The target is a transcriptional repressor from Solirubrobacterales, possibly a single domain of it.

Target sequence: MAHMAHEGWLEHANAVLRGAGLRASAGRSAVVELLGRQSCLLTAQEIADRLRETHSAGSTATVYRALETLHELGLVRRFDSGEGVARYEPVDPSGDHHHHVVMEDSGDVVPFEDPELERAIEGLGERLGLVVTSHDIILRARPALDSG

Starting minibinder sequence: GVRMKKVDIDGTDVYLIFDRDAHGRPQVFADADTPNPPDPEFIRRLKDEALRLMEAGVSDDDIERVIEELIRR

Backbone model:
């Protein structure tokens, strides 16, 4: 998983927010901190619920306003996980060849990177006589059965 | 899928937020620029009506239009 990219994102996000001249906001800071730590893409409600558990932010609406600001600044993007459900993903300043797993049982969205997959896609392009300019992979999955 | 609409209720800006939870179920929130917004019962009725319209499958644009009409009354 791209854990290091999320840590770099926190530093990047704080720099962008300072450069935009925005006043300090405990609610926005809490959202930024949470997004920098999470490996799953969360809905706004899930973000609010987690911040409420730690007493880190005000109302759910405060979370929505913070996310809108981050989106306007290009620090997050909205990922449609199905049925109009929006989840928020930090925008990695390094660019990013990563993909997503949507867990069918929970609705969780987990980003992943796999260099072998990337090489396989490049190899496929060569076999077809193509230069692949982009690709976007979403896996839909459930946990494997535990009993063997 | 997230919409945020600013409306004026008795001189106070109120933000209505329309979203869906992780299971796709509609949700509506309201936020005001003041801790004591005017007419909290009316704000609650706006939220309830917006939620009902979302559950009925009414488009986002039509929901906003209905909300604007209710505020004009």

All structures and effects described here come from a structural model: they are plausible predictions, and none has been checked by experiment.

## Mutant 1: A22M, D31M

Binder A22, in a loop, grazes target T43, E46, V85 and R87. Binder D31, on the third strand, rests on target A61 and forms a salt bridge with R65. With methionine at both positions, the modelled interface deteriorates sharply, and no reliable pose emerges. Losing the charge that pairs with R65 is a plausible cause, though the two replacements cannot be separated.

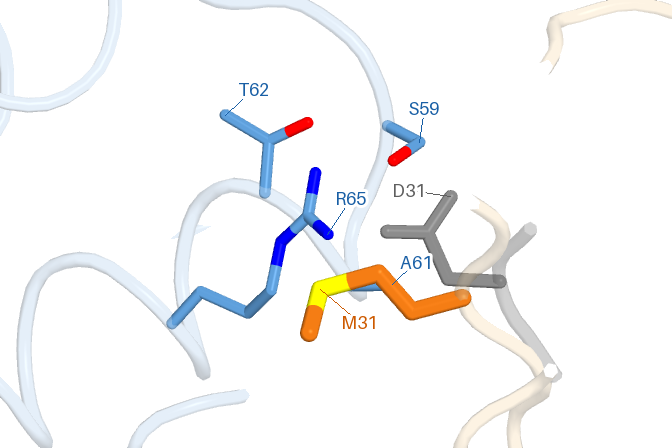
D31M on the baseline's pose near target A61 and R65, with the old side chain gray, the new one orange and target residues blue. Dashes in these pictures mark polar contacts in a single prediction; the text goes by what most predictions agree on, which may be fewer bonds.

## Mutant 2: V2M, Q27V

The binder's loop residue V2 lies against target Y64, while Q27 on its third strand just reaches target Q45. By the model, this mutant is about as likely to bind as the starting design, which remains the baseline. M2 keeps the Y64 contact, V27 sits more firmly on Q45, and binder M4 picks up target E68. The extra packing brings no evident benefit.

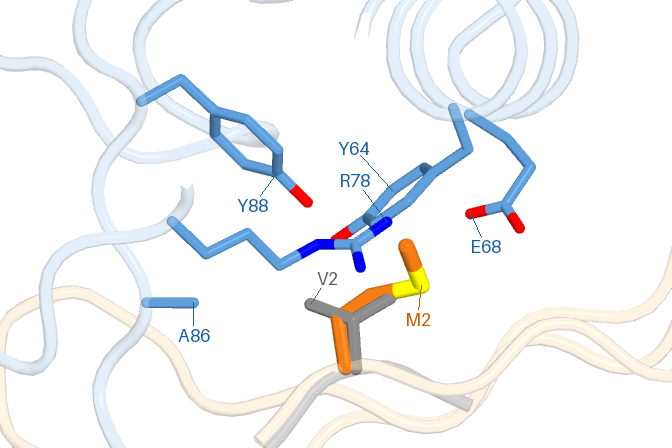
V2M among target Y64, E68, R78, A86 and Y88.

## Mutant 3: A22R, Q27V, K47I

Binder A22 skims the target around E46 and R87, Q27 skims target Q45, and K47, in the binder's first helix, has no lasting contact. The modelled interface improves, and all three replacements enter the baseline.

R22 forms a salt bridge with target E46 and a hydrogen bond to the backbone of S106, despite coming near the positive R87. V27 still only brushes Q45, and I47 has no steady partner. Arginine's reach to polar groups beyond alanine's range probably explains the gain, although it is not tested alone.

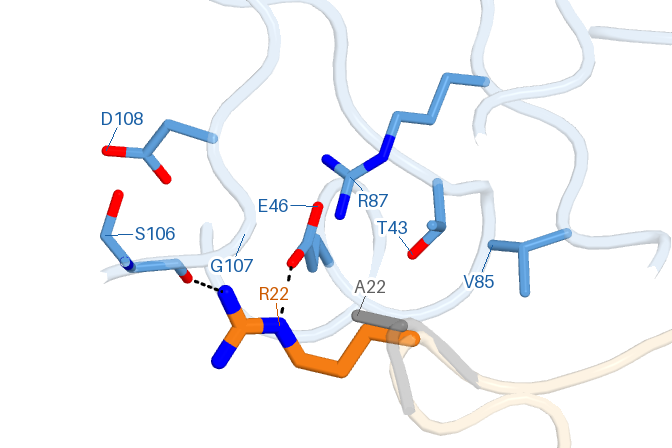
A22R with target E46, R87, S106 and D108.

## Mutant 4: R20Y, N36E, P38A

R20, on the binder's second strand, leans on target G84. Its loop residues N36 and P38 make no steady contact. The mutant is less likely to bind, by the model, and is set aside. Y20 still meets G84, E36 and A38 find no partner, and binder F29 gains contact with target Q45. These contacts do not explain the decline.

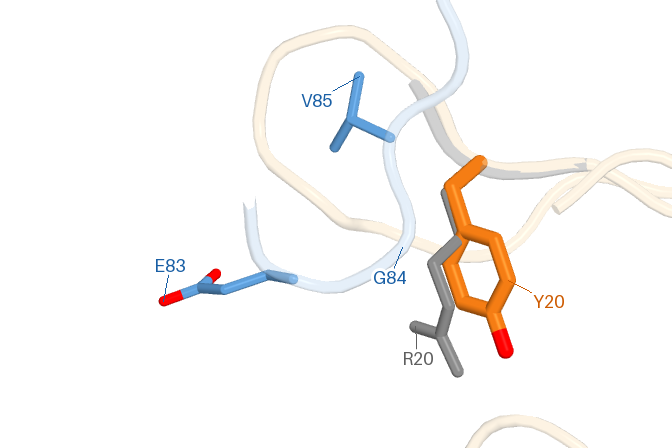
R20Y beside target E83, G84 and V85.

## Mutant 5: M4V, R20H, R22V

Binder M4, on the first strand, covers target Y64, R65 and E68. R20 touches target G84, and R22 bonds to target E46 and S106. The modelled interface deteriorates badly, leaving no dependable pose. Valine can make neither of R22's polar interactions and lacks methionine's reach at position 4, so either loss could contribute.

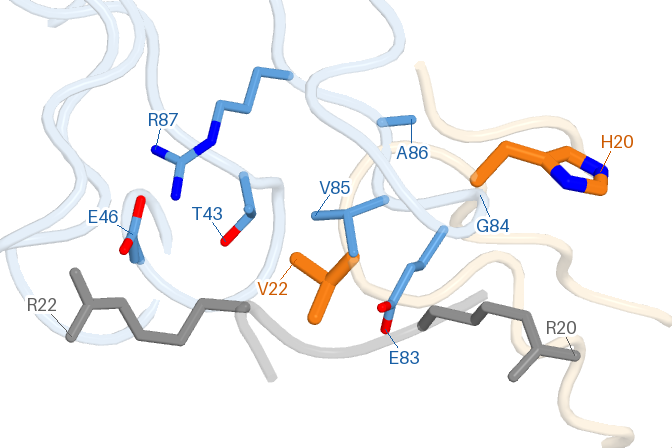
R22V and R20H on the baseline's pose, near target E46, G84 and R87.

## Mutant 6: D21Y, D33N

Binder D21, on the second strand, lightly touches target V85, and loop residue D33 forms a salt bridge with target R65. By the model, binding becomes far less likely, and the binder's placement is uncertain. Asparagine keeps aspartate's size but loses its attraction to arginine, while the bulky tyrosine may disturb the nearby loop carrying binder R22.

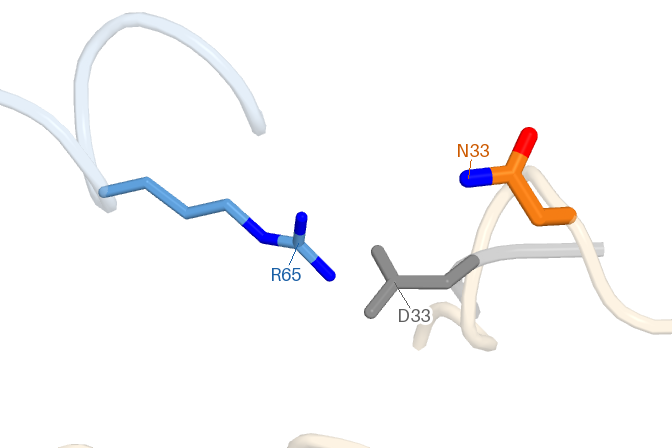
D33N on the baseline's pose, with target R65.

## Mutant 7: R20Y, G24F

Binder R20 rests on target G84, and G24, at the start of the third strand, brushes target E83 and V85. A steep deterioration of the modelled interface follows, with no trustworthy pose. The drop exceeds that of the earlier R20Y mutant, casting suspicion on G24F. Glycine may allow a backbone turn or a close approach that phenylalanine cannot.

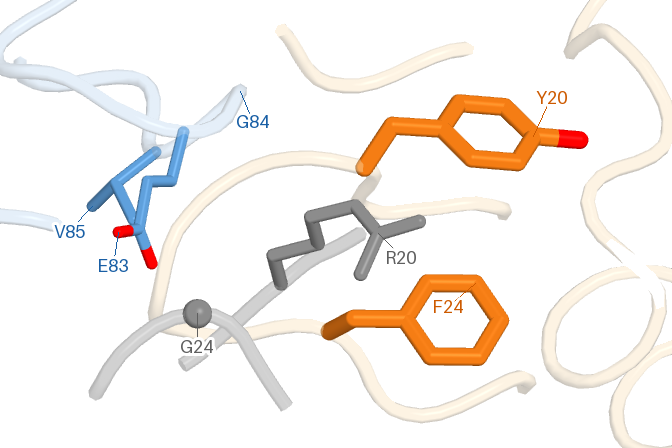
G24F and R20Y on the baseline's pose, beside target E83, G84 and V85.

## Mutant 8: V2I, D21Y

In the baseline, binder V2 sits against target Y64 and R78, while D21 makes slight contact with target V85. This pair is much less likely to bind, by the model, and cannot be placed with confidence. Position 2 accepts the larger methionine in mutant 2, so D21Y, shared with mutant 6, is the stronger suspect.

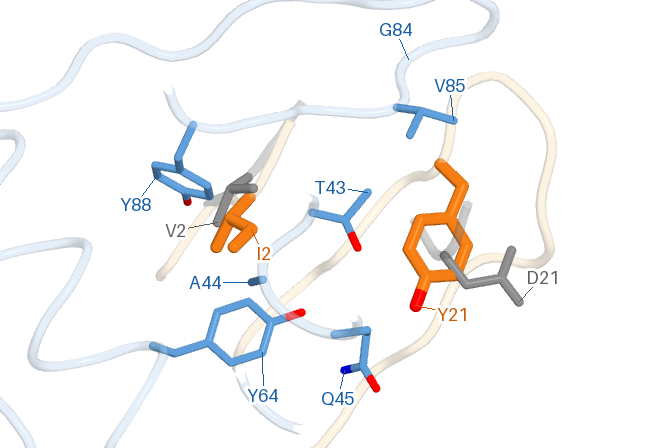
V2I and D21Y on the baseline's pose, with target Q45, Y64, V85 and Y88.

## Mutant 9: D19W, D21Y, F29E

D19, on the binder's second strand, both touches and hydrogen-bonds to target Y64. Binder D21 grazes target V85, and F29, on the third strand, lies across target T60, A61 and Y64. The modelled interface deteriorates severely, and no clear pose remains. Tryptophan cannot accept a hydrogen bond as aspartate does, and glutamate puts charge into a largely nonpolar contact. With D21Y also present, the cause stays open.

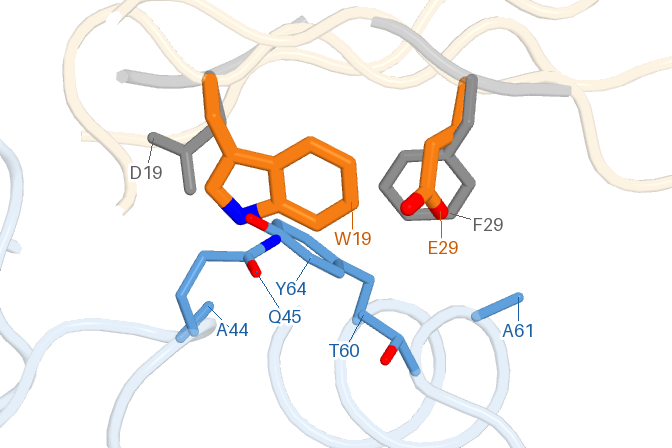
F29E and D19W on the baseline's pose, facing target T60, A61 and Y64.

## Mutant 10: G1E, R20Q, D33V

The binder's terminal G1 just reaches target G84, R20 lies against that same glycine, and D33 pairs with target R65. The model rates the mutant far less likely to bind and settles on no pose. One salt bridge becomes impossible, and the other replacements make the binder more negative near target E83, which may be unfavorable.

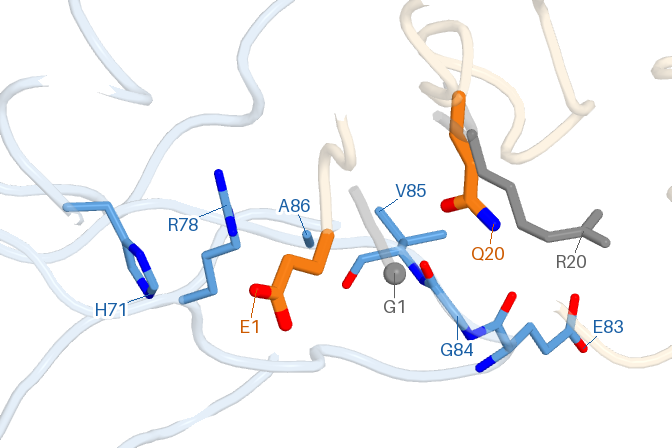
R20Q and G1E on the baseline's pose, near target R78, E83 and G84.

## Mutant 11: V2T, A32V

Binder V2 contacts target Y64 and R78, and A32, on the third strand, hardly touches target R65. Here the modelled interface deteriorates greatly, without a reliable pose. Threonine puts a hydroxyl where valine offers a methyl, and valine at 32 could shift the neighboring binder aspartates that hold R65. Both explanations are tentative.

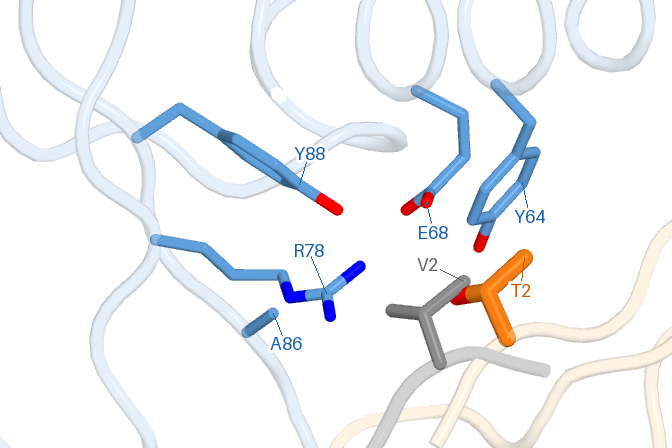
V2T with target Y64, R78 and Y88.

## Mutant 12: I17V, A32R

I17, on the binder's second strand, presses against target Y64, and A32 sits at the fringe of target R65. Binding is far less likely by the model, which finds no convincing placement. Valine removes a carbon from the Y64 contact, and the new arginine may repel R65 or compete with it for the binder's aspartates.

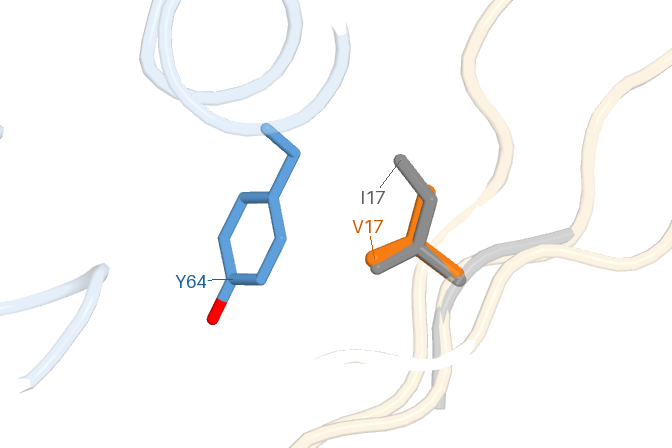
I17V on the baseline's pose, next to target Y64.

## Mutant 13: V27A, F29A

On the binder's third strand, V27 brushes target Q45 and F29 spans target T60, A61 and Y64. With both cut to alanine, the modelled interface deteriorates drastically and the pose is unresolved. Methyl groups probably leave too little nonpolar surface to meet these target helices.

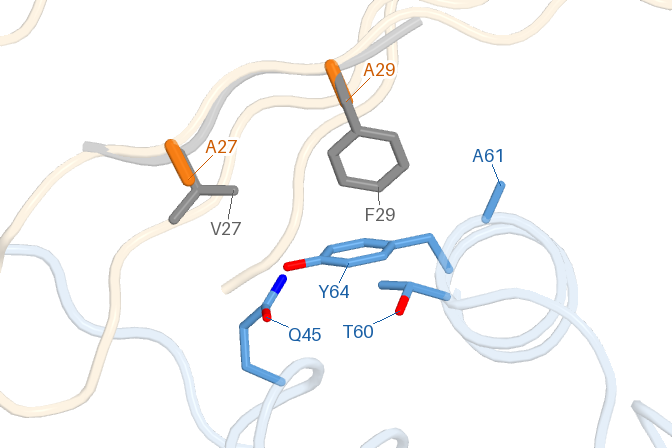
F29A and V27A on the baseline's pose, opposite target Q45, T60, A61 and Y64.

## Mutant 14: I17Y, D19N, D31F

Binder I17 and D19 both contact target Y64, with D19 adding a hydrogen bond. D31 touches target A61 and pairs with R65. The combination is much less likely to bind, by the model, and yields no credible pose. Asparagine can still hydrogen-bond, but phenylalanine cannot form the salt bridge, and two new rings may crowd the target helix.

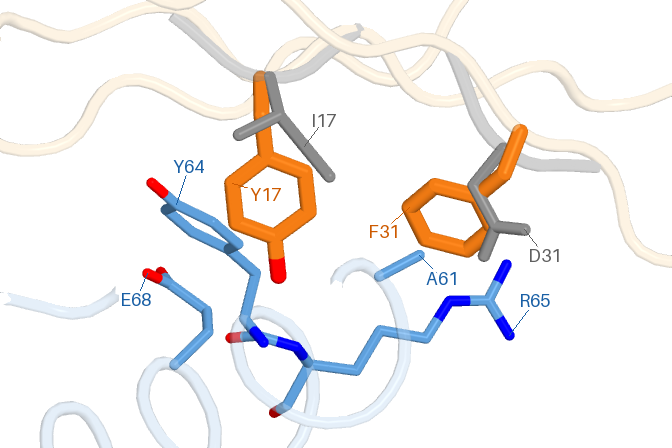
D31F and I17Y on the baseline's pose, along target A61, Y64, R65 and E68.

## Mutant 15: Y15T, D21P, D31Y

Y15, on the binder's second strand, rests on target R65, which also pairs with binder D31. Binder D21 skims target V85. The modelled interface deteriorates heavily, and the binder has no well-defined position. As in mutants 1 and 14, the charge at 31 is gone. Proline also removes a backbone hydrogen-bond donor and could distort the strand.

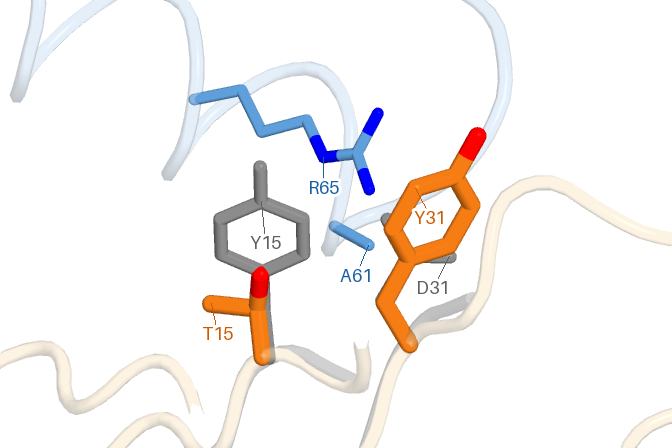
D31Y and Y15T on the baseline's pose, beside target A61 and R65.

## Mutant 16: Y15L, F29I

Binder Y15 lies on target R65, and F29 covers target T60, A61 and Y64. The modelled interface improves greatly, and both replacements join the baseline.

L15 keeps the R65 contact, I29 meets T60 and Y64, and binder V27 now settles against target Q45. Compact aliphatic side chains may let the sheet sit more snugly on the target than the rings do, and isoleucine suits a strand well. Neither replacement can be credited alone.

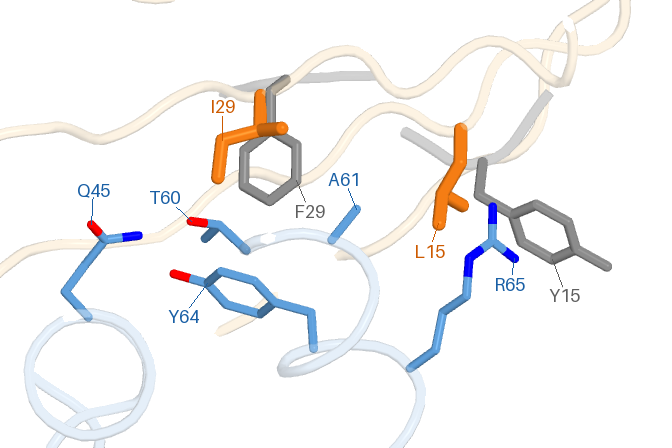
F29I and Y15L with target Q45, T60, A61, Y64 and R65.

## Mutant 17: R20K, I29V

In the new baseline, binder R20 only grazes target E83, G84 and V85, while I29 contacts target T60 and Y64. These replacements make binding less likely, by the model, and are not kept. K20 gains a hydrogen bond to the E83 backbone, but V29 lies against A61 instead of T60 and Y64. Valine may be one carbon too short here, although the lysine could share responsibility.

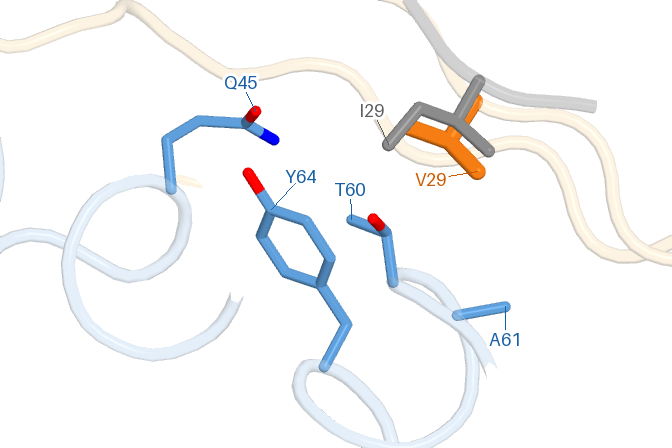
I29V facing target Q45, T60, A61 and Y64.

## Mutant 18: G1S, M4A

Binder G1 brushes target G84 and A86, and M4 lies across target Y64 and E68. The modelled interface deteriorates markedly, so the baseline stands.

S1 makes a backbone-to-backbone hydrogen bond with G84, while A4 retains only E68. Elsewhere, binder K6 gains a salt bridge to target E72, L15 reaches target E68 and I29 reaches target A61. However, binder V2 loses target Y64, I17 loses target A61, and R22 loses a salt bridge to target D108. Shortening methionine probably lets the binder shift, uncovering part of Y64.

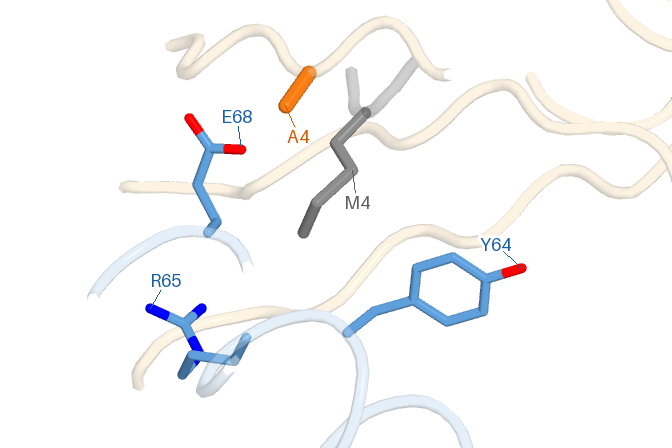
M4A beside target Y64, R65 and E68.

## What the predictions favor

The best design is mutant 16, carrying Y15L, A22R, Q27V, F29I and K47I. By the model, it is far more likely to bind than the starting design, and its interface is predicted with confidence.

Final sequence: GVRMKKVDIDGTDVLLIFDRDRHGRPVVIADADTPNPPDPEFIRRLIDEALRLMEAGVSDDDIERVIEELIRR

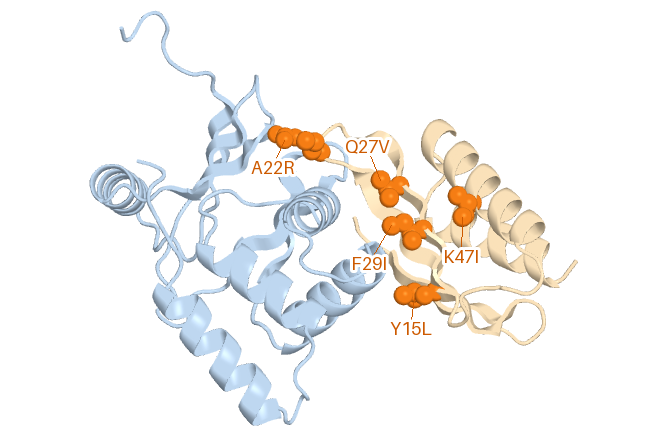
The final complex, with the target pale blue, the binder pale orange and side chains that differ from the start as orange spheres.

The predictions favor a nonpolar cluster around target Y64, supplied by binder V2, M4, I17 and I29, with D19 adding a hydrogen bond. Position 4 seems to need a long side chain, and isoleucine fares best among those tried at 29. Binder L15 against target R65 and V27 against target Q45 extend this surface.

On either side, the model favors complementary charges. Binder D31 pairs with target R65, while binder R22 pairs with target E46 and D108 and hydrogen-bonds to the S106 backbone.

The changes to avoid are shrinking or adding polarity to the nonpolar cluster, neutralizing binder D31 or D33, and adding bulk at 21, 24 or 32. Every mutant that replaces binder R20 also fares worse, despite its modest contacts. Since replacements come in groups, these cautions are firmer for the combinations than for any single position.